# Antibody Fv design against a Nitrobacteraceae glutathione peroxidase

Target (glutathione peroxidase, possibly a single domain): MSDELPDRLSTDPRSPYYDAKLLERDIGIRFKGVEKTNVEEYCVSEGWVRMSVGSAKDRHGNPVTMKFSGPVEPYFKS

Starting Fv: VH: QVQLQQSGTELVMPGASVKMSCKASGYTFDDYFMHWVKQRPGQGLEWIGSILIVDGIISHNEKFKGKATLTVDESSSTAYMQLSSLTSEDSAVYFCSREDGFNHRLRYWGQGTSVTVSS VL: DIVLTQSPAILSVSPGERVSFSCRASQNIDDRLHWYQQRTNESPRLIIKYASYPDSGIPSRFSGSGSGTDFTLSINSVESEDIADYYCQQFDGRRYTFGGGTKLELK

Predicted structure:
Amino acid sequence: MSDELPDRLSTDPRSPYYDAKLLERDIGIRFKGVEKTNVEEYCVSEGWVRMSVGSAKDRHGNPVTMKFSGPVEPYFKS
Amino acid sequence: QVQLQQSGTELVMPGASVKMSCKASGYTFDDYFMHWVKQRPGQGLEWIGSILIVDGIISHNEKFKGKATLTVDESSSTAYMQLSSLTSEDSAVYFCSREDGFNHRLRYWGQGTSVTVSS
Amino acid sequence: DIVLTQSPAILSVSPGERVSFSCRASQNIDDRLHWYQQRTNESPRLIIKYASYPDSGIPSRFSGSGSGTDFTLSINSVESEDIADYYCQQFDGRRYTFGGGTKLELK
Repeated sequence: MSDELPDRLSTDPRSPYYDAKLLERDIGIRFKGVEKTNVEEYCVSEGWVRMSVGSAKDRHGNPVTMKFSGPVEPYFKS
Repeated sequence: QVQLQQSGTELVMPGASVKMSCKASGYTFDDYFMHWVKQRPGQGLEWIGSILIVDGIISHNEKFKGKATLTVDESSSTAYMQLSSLTSEDSAVYFCSREDGFNHRLRYWGQGTSVTVSS
Repeated sequence: DIVLTQSPAILSVSPGERVSFSCRASQNIDDRLHWYQQRTNESPRLIIKYASYPDSGIPSRFSGSGSGTDFTLSINSVESEDIADYYCQQFDGRRYTFGGGTKLELK
């Protein structure tokens, strides 16, 4: 198995970037140099994270997230 | 090492409030969601809510909105939950648990705080 | 809101038997499901991640399977230290729910 994190990874199973094999691993995300744990998706090359905003849902019942631009550093914690 | 140390057993009267604590160590407290989970005697686990200090995010199970109030004290790395208007239905063990970051699972747990509401 | 239904409520077994625990979701959750073990008077312990991935240090006799709405936790040869309550948990953004639990006890 590859021990590299991809450029983009999402916890949303409707995304083509969802990958449970990677997500079961212990993954950390630093955003603008700070550990962020409310990340639902990241993209290193485009420089953004998508963060959850509490338990809010849109009109389709999907969790509401917001996108924030900046440097992203995903890593395996172990 | 991540450790979560919860406050001790509470014996309280109906209608009162109780505030319990969960002191965290071994990690950067502000960076992780702290969750609270209820377990009535002989019954299952019930998610109450979570709080993340650095972004000011609080989430509640709607059942506990108005019942449970989640707060933190950053200087002491301590999370708090206050239960109001206590009834016998609130007699339970209450756990704090730290979310495992990006992956939405509860890896680290406190030892639980037992609350008994006298009848 | 997603409901997790665990069955049966109680499993009674002898050491060495194979057992399976069922968790059924009210809607498709793909593989966003975790399993926990809780021994008497202890805190819950994470055992299976994302339906099928054992956590570090979990004995190989534990396994998980399923996706969508039907999930199974299995112990292929029960040991006395496995006597505990077992819970499934899903997440949907920031909202978490637990199943009602299944108690594993000795005959």

## The site

Residues marked HC or LC belong to the antibody's heavy or light chain, numbered sequentially along each; unmarked residues belong to the target. All structures and binding outcomes here come from computation, not measurement.

In the starting model, CDR-H3 meets a largely hydrophobic patch around Leu23, Ile27 and Val39. CDR-H1 and CDR-H2 cover the loop from Glu35 to Asn38, while the light chain faces Pro13, Tyr18 and the helix containing Ala20 and Glu24. Each round modifies the baseline, the best design so far.

## Round 1: HC V54Y

HC Val54, in CDR-H2, only grazes Lys36. With V54Y, the binder is predicted to bind the target less tightly, so the baseline stands.

The tyrosine rests against Lys36, but neighboring HC Asp55 loses its hydrogen bond to Asn38. The bulkier ring may disturb a useful polar contact.

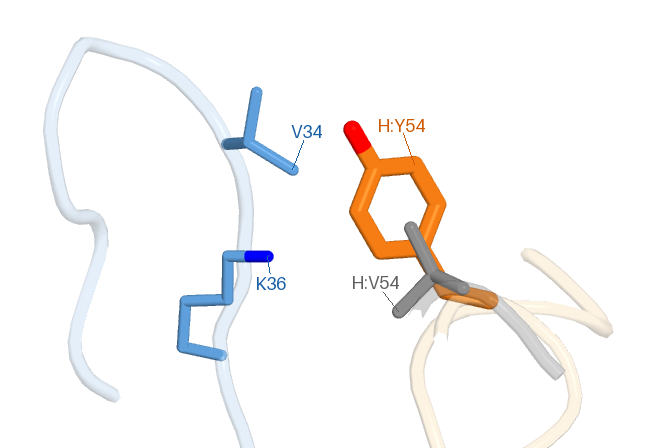
HC V54Y near Val34 and Lys36, with the old side chain gray, the new one orange and target residues blue. Each close-up shows one of several predicted models, with close polar atoms joined by dashes; only those that persist from model to model count as bonds in the text.

## Round 2: LC G93Q

LC Gly93, in CDR-L3, makes slight contact with Pro63. Predicted engagement of the target by the G93Q variant intensifies, and it becomes the baseline.

The glutamine hydrogen-bonds to the backbone of His60, a reach glycine lacks. HC Ile58 and HC Ser59 gain hydrogen bonds to Ser55 and Lys57, while LC Asp92 loses its salt bridge to Lys57. The benefit may come from resettling this whole edge.

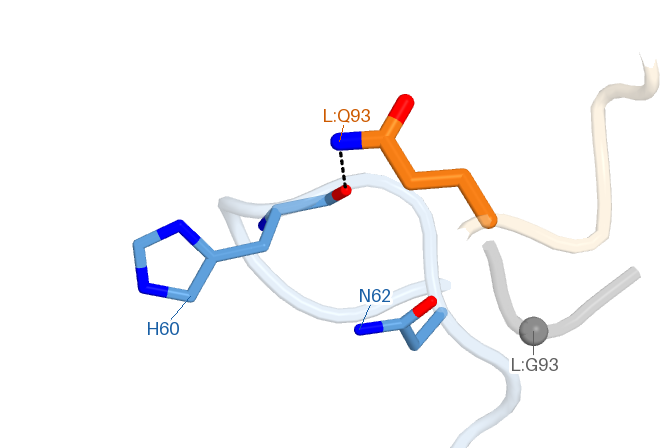
LC G93Q near His60 and Asn62, with the old binder laid onto the new pose.

## Round 3: LC F91A

LC Phe91, in CDR-L3, has no stable contact with the target. The F91A variant is predicted to bind far less strongly and is dropped.

Alanine makes no contact either, and the new HC Ile58 and HC Ser59 hydrogen bonds disappear. The ring probably supports the binding loops from within the antibody.

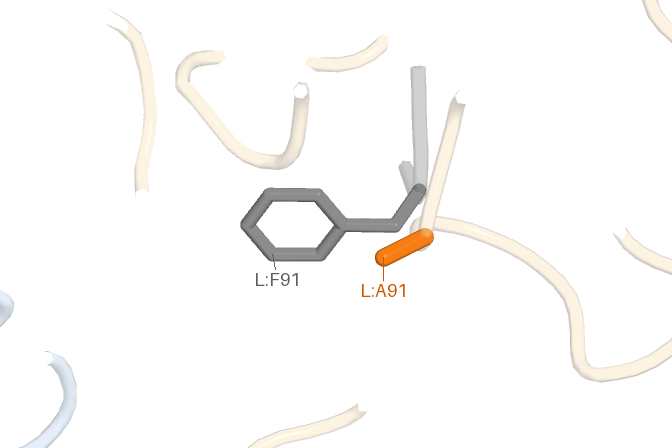
LC F91A, with no target residue close enough to draw.

## Round 4: HC D31G and HC G101N

HC Asp31 hydrogen-bonds to Thr37 through its backbone, and HC Gly101 brushes the same residue. With D31G and G101N, the modelled binder holds the target much less tightly, and neither is kept.

HC Gly31 retains the bond and HC Asn101 leans on Thr37, but the contact of HC Phe33 with Asn38 and the salt bridge from HC Asp55 to Lys36 vanish. Adding or removing a glycine can reshape a loop, and either could be responsible.

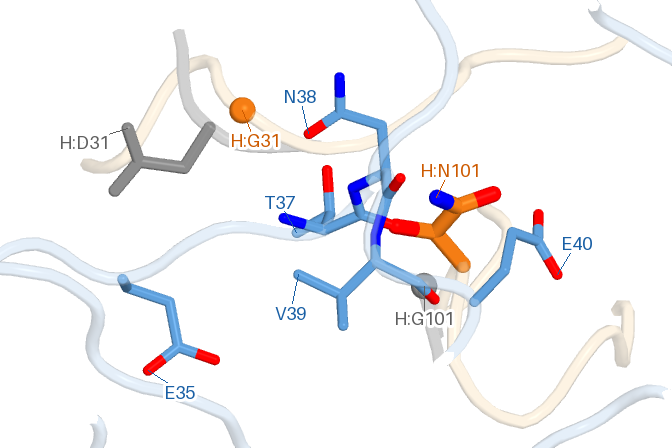
HC D31G and HC G101N near Glu35, Thr37 and Asn38.

## Round 5: HC I58M and HC R107Y

HC Ile58 makes a backbone hydrogen bond to Ser55, and HC Arg107 forms a salt bridge with Asp26. Predicted engagement by the I58M/R107Y variant wanes, leaving the baseline in place.

Methionine preserves the backbone bond, whereas tyrosine has no lasting target contact. HC Arg105 also loses bonds to the Glu24 and Arg25 backbone. The missing charge pair is a plausible cause, though the substitutions are not separated.

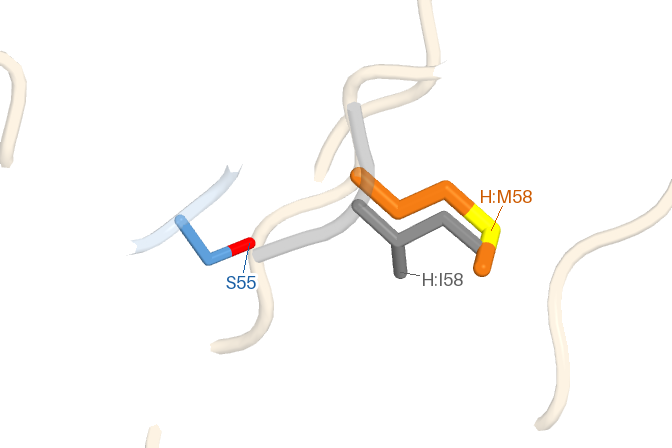
HC I58M beside Ser55.

## Round 6: LC Y50L

LC Tyr50, in CDR-L2, lies against Ala20, Leu23 and Glu24 on the helix. The Y50L variant is expected to bind less strongly and is set aside.

Leucine no longer reaches Ala20, and HC Phe102 loses touch with Ile29 and Tyr42. A broad ring may both cover the helix and help seat CDR-H3.

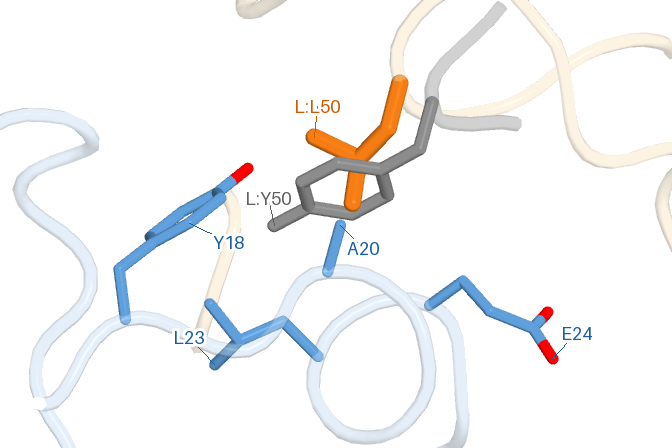
LC Y50L near Ala20, Leu23 and Glu24.

## Round 7: LC Y50V

Valine now replaces the same helix-facing tyrosine. With Y50V, predicted binding is much weaker, and the tyrosine stays.

The model finds no reliable placement for this variant, so its contacts cannot be read. The result fits a need for more surface than small aliphatic side chains offer.

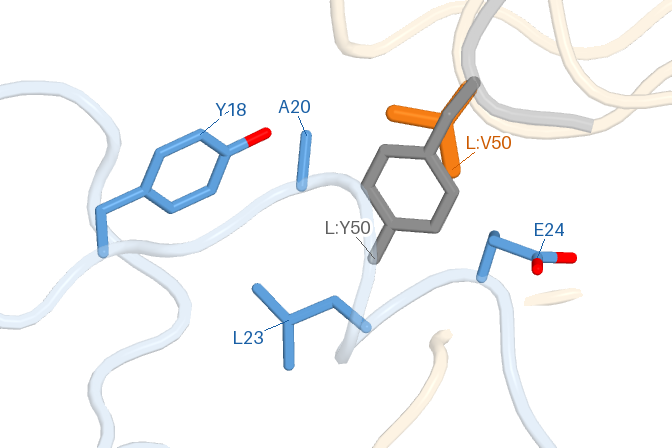
LC Y50V near Tyr18, Ala20, Leu23 and Glu24.

## Round 8: HC F102L and HC R105F

HC Phe102 nestles among Leu9, Thr11, Leu23, Ile27, Ile29, Val39, Glu40 and Tyr42. HC Arg105 bonds to the backbone from Leu23 to Arg25 and pairs with Asp26. Computed engagement by the F102L/R105F variant falls sharply, and both are discarded.

Leucine reaches only Ile27, Ile29 and Val39, while HC Phe105 merely touches Glu24. An underfilled pocket and lost polar bonds could each contribute.

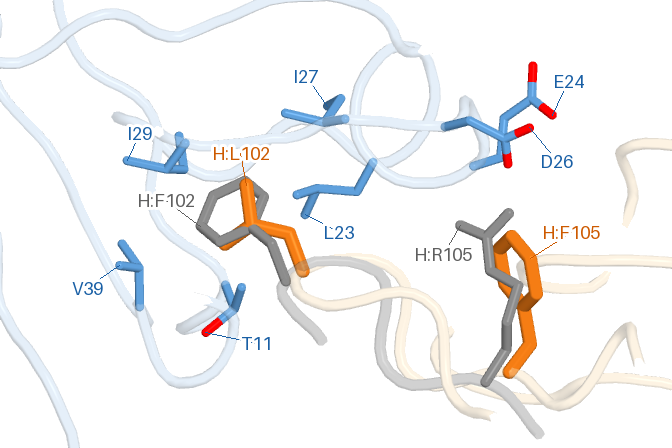
HC F102L and HC R105F near Leu23, Glu24, Asp26, Ile27 and Val39.

## Round 9: HC F102P

Here HC Phe102, in its hydrophobic pocket, is replaced alone. The F102P variant is predicted to bind far less strongly and is not retained.

Proline contacts only Ile27, and HC Asn103 loses its bond to that residue's backbone. Proline likely leaves the pocket mostly empty while constraining the loop.

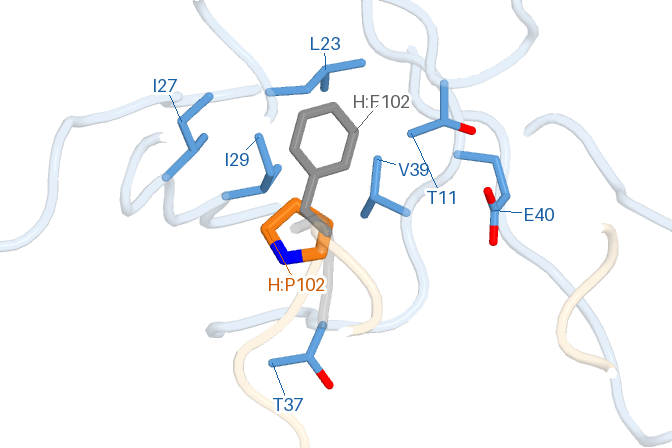
HC F102P near Leu23, Ile27 and Val39.

## Round 10: HC F102W

Tryptophan next takes the place of HC Phe102 in the pocket. With F102W, the binder is expected to bind much less tightly, so phenylalanine remains.

Tryptophan keeps every pocket contact and adds a hydrogen bond to the Val39 backbone. However, HC Asn103 loses its bond to Ile27, and HC His104 parts from Thr11 and Glu40. The larger ring may fit only by displacing its neighbors.

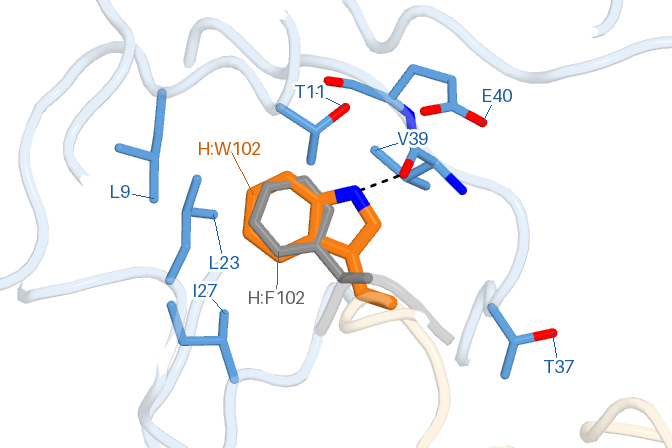
HC F102W near Leu9, Thr11, Ile27, Val39 and Glu40.

## Round 11: LC D30Y

LC Asp30, in CDR-L1, sits against Pro13. Modelled engagement by the D30Y variant strengthens, making it the new baseline.

Tyrosine contacts both Pro13 and Arg14. Aromatic rings pair well with proline rings and arginine side chains, which probably suits this loop better than a short carboxylate does.

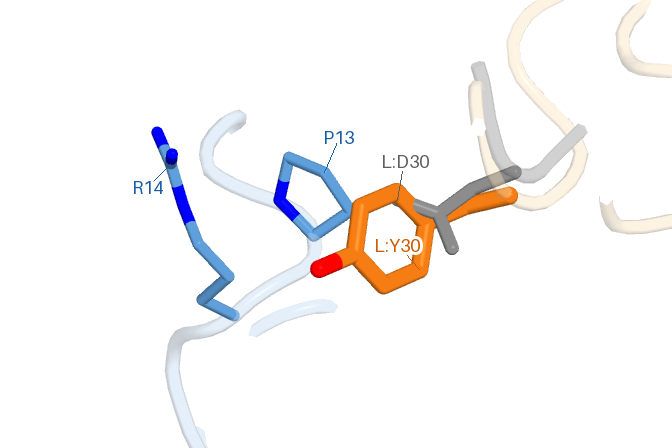
LC D30Y beside Pro13 and Arg14.

## Round 12: LC Y53F

LC Tyr53, in CDR-L2, covers Ala20, Lys21 and Glu24. The Y53F variant is predicted to bind about as strongly, and the baseline is unchanged.

Phenylalanine keeps the same contacts, suggesting that the hydroxyl contributes little.

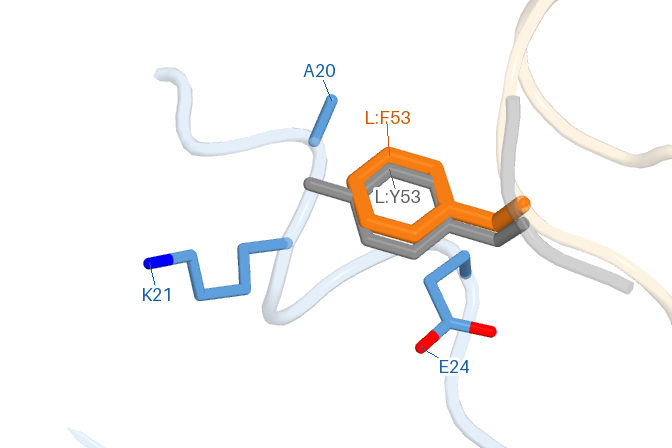
LC Y53F near Ala20, Lys21 and Glu24.

## Round 13: LC Y53A

Alanine now replaces LC Tyr53 on that stretch of helix. With Y53A, computed binding is far weaker, and the substitution is dropped.

Alanine touches only Glu24. LC Lys49 also loses its salt bridge to Glu24, and LC Tyr50 slips off Ala20. The ring seems to matter both directly and by steadying nearby contacts.

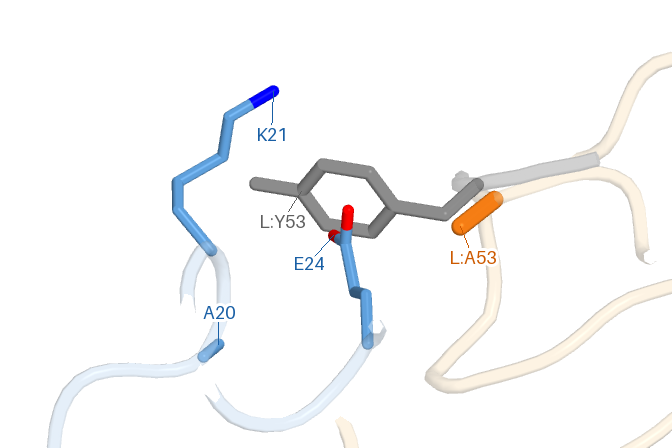
LC Y53A near Ala20, Lys21 and Glu24.

## Round 14: HC R105L and LC R95H

In this baseline, HC Arg105 hydrogen-bonds to the Glu24 backbone, and LC Arg95 just reaches Lys57. Predicted engagement by the R105L/R95H variant intensifies, and both are carried forward.

Leucine only skims Glu24 and histidine has no steady contact, although LC Lys49 now packs against Glu24. These contacts do not clearly explain the gain. Less positive charge near Lys57 may help, but neither substitution can be credited alone.

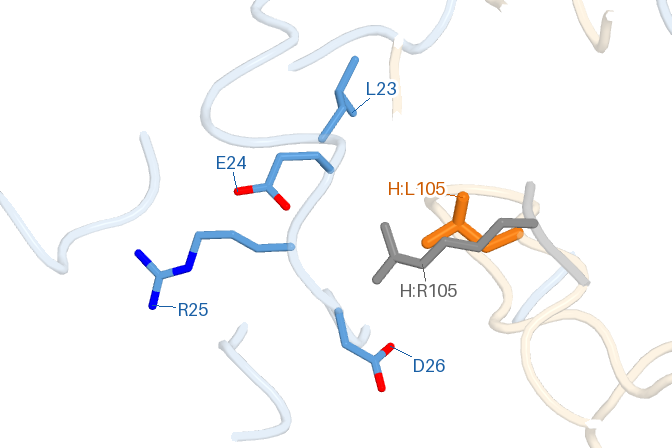
HC R105L near Leu23, Glu24, Arg25 and Asp26.

## Round 15: HC F33Y and HC H104R

HC Phe33 rests on Asn38, and HC His104 hydrogen-bonds to Glu40. The F33Y/H104R variant is expected to bind less strongly and is not adopted.

Tyrosine keeps the Asn38 contact and arginine forms a salt bridge with Glu40, so the contacts leave the decline unexplained.

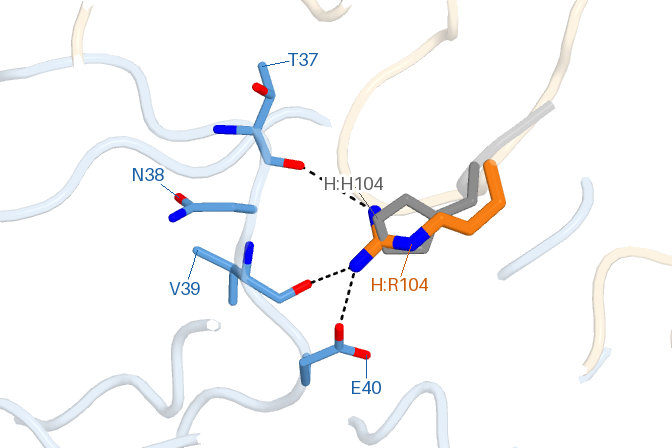
HC H104R near Thr37, Asn38, Val39 and Glu40.

## Round 16: HC F33Y

HC Phe33, against Asn38, now changes alone. With F33Y, the binder is predicted to bind about as tightly, and the baseline stays.

Either ring meets Asn38, and the added hydroxyl finds no evident partner.

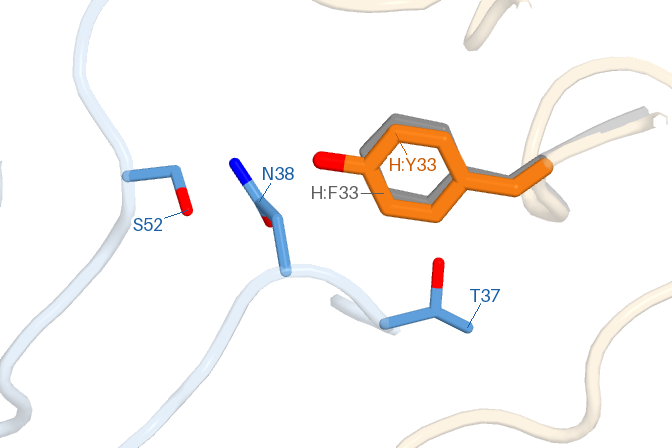
HC F33Y near Thr37, Asn38 and Ser52.

## Round 17: HC H104R

HC His104, bonded to Glu40, also changes alone. Computed engagement by the H104R variant is essentially unchanged, so histidine is retained.

Arginine pairs with Glu40 and bonds to the Thr37 and Val39 backbone, without a net benefit. F33Y and H104R are each tolerated singly but not together, perhaps because both enlarge side chains near Asn38.

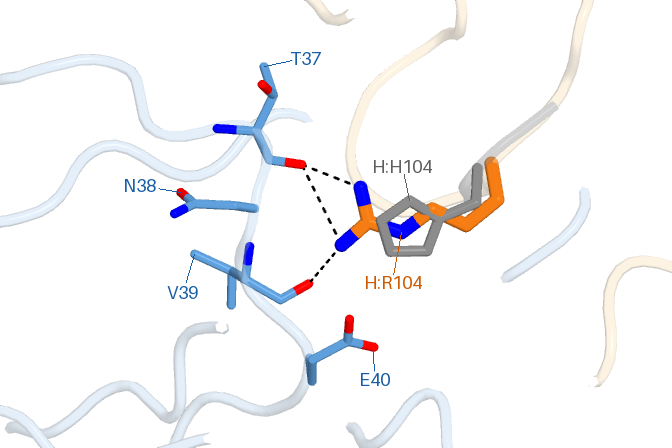
HC H104R near Thr37, Asn38, Val39 and Glu40.

## Final design

The best design carries LC G93Q, LC D30Y, HC R105L and LC R95H, and is predicted to bind far better than the starting Fv. Its confidently modelled interface includes a hydrogen bond from LC Tyr30 to Arg14, but not the earlier one from LC Gln93 to His60.

Final Fv: VH: QVQLQQSGTELVMPGASVKMSCKASGYTFDDYFMHWVKQRPGQGLEWIGSILIVDGIISHNEKFKGKATLTVDESSSTAYMQLSSLTSEDSAVYFCSREDGFNHLLRYWGQGTSVTVSS VL: DIVLTQSPAILSVSPGERVSFSCRASQNIYDRLHWYQQRTNESPRLIIKYASYPDSGIPSRFSGSGSGTDFTLSINSVESEDIADYYCQQFDQRHYTFGGGTKLELK

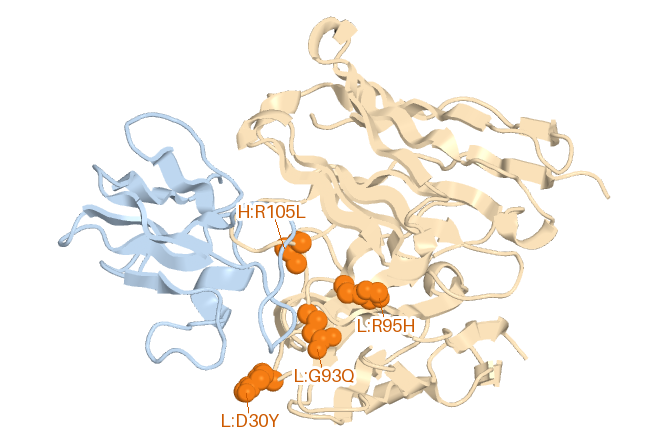
The final complex, with the target pale blue, the binder pale orange and side chains that differ from the start as orange spheres.

## What the predictions favor

The predictions favor phenylalanine at HC 102, in the pocket around Leu23, Ile27 and Val39, and aromatic rings against the helix: tyrosine at LC 50, and tyrosine or phenylalanine at LC 53. They also prefer tyrosine at LC 30 beside Pro13 and Arg14, glutamine over glycine at LC 93, and the combination of HC Leu105 with LC His95. Polar contacts from HC Asp55 to Lys36 and Asn38, HC His104 to Glu40, and LC Lys49 to Glu24 complete the modelled interface.

The models argue against proline or tryptophan at HC 102, small aliphatic residues facing the helix, tyrosine at HC 54, and combining HC F33Y with HC H104R. They also favor keeping LC Phe91, even though it makes no steady contact with the target.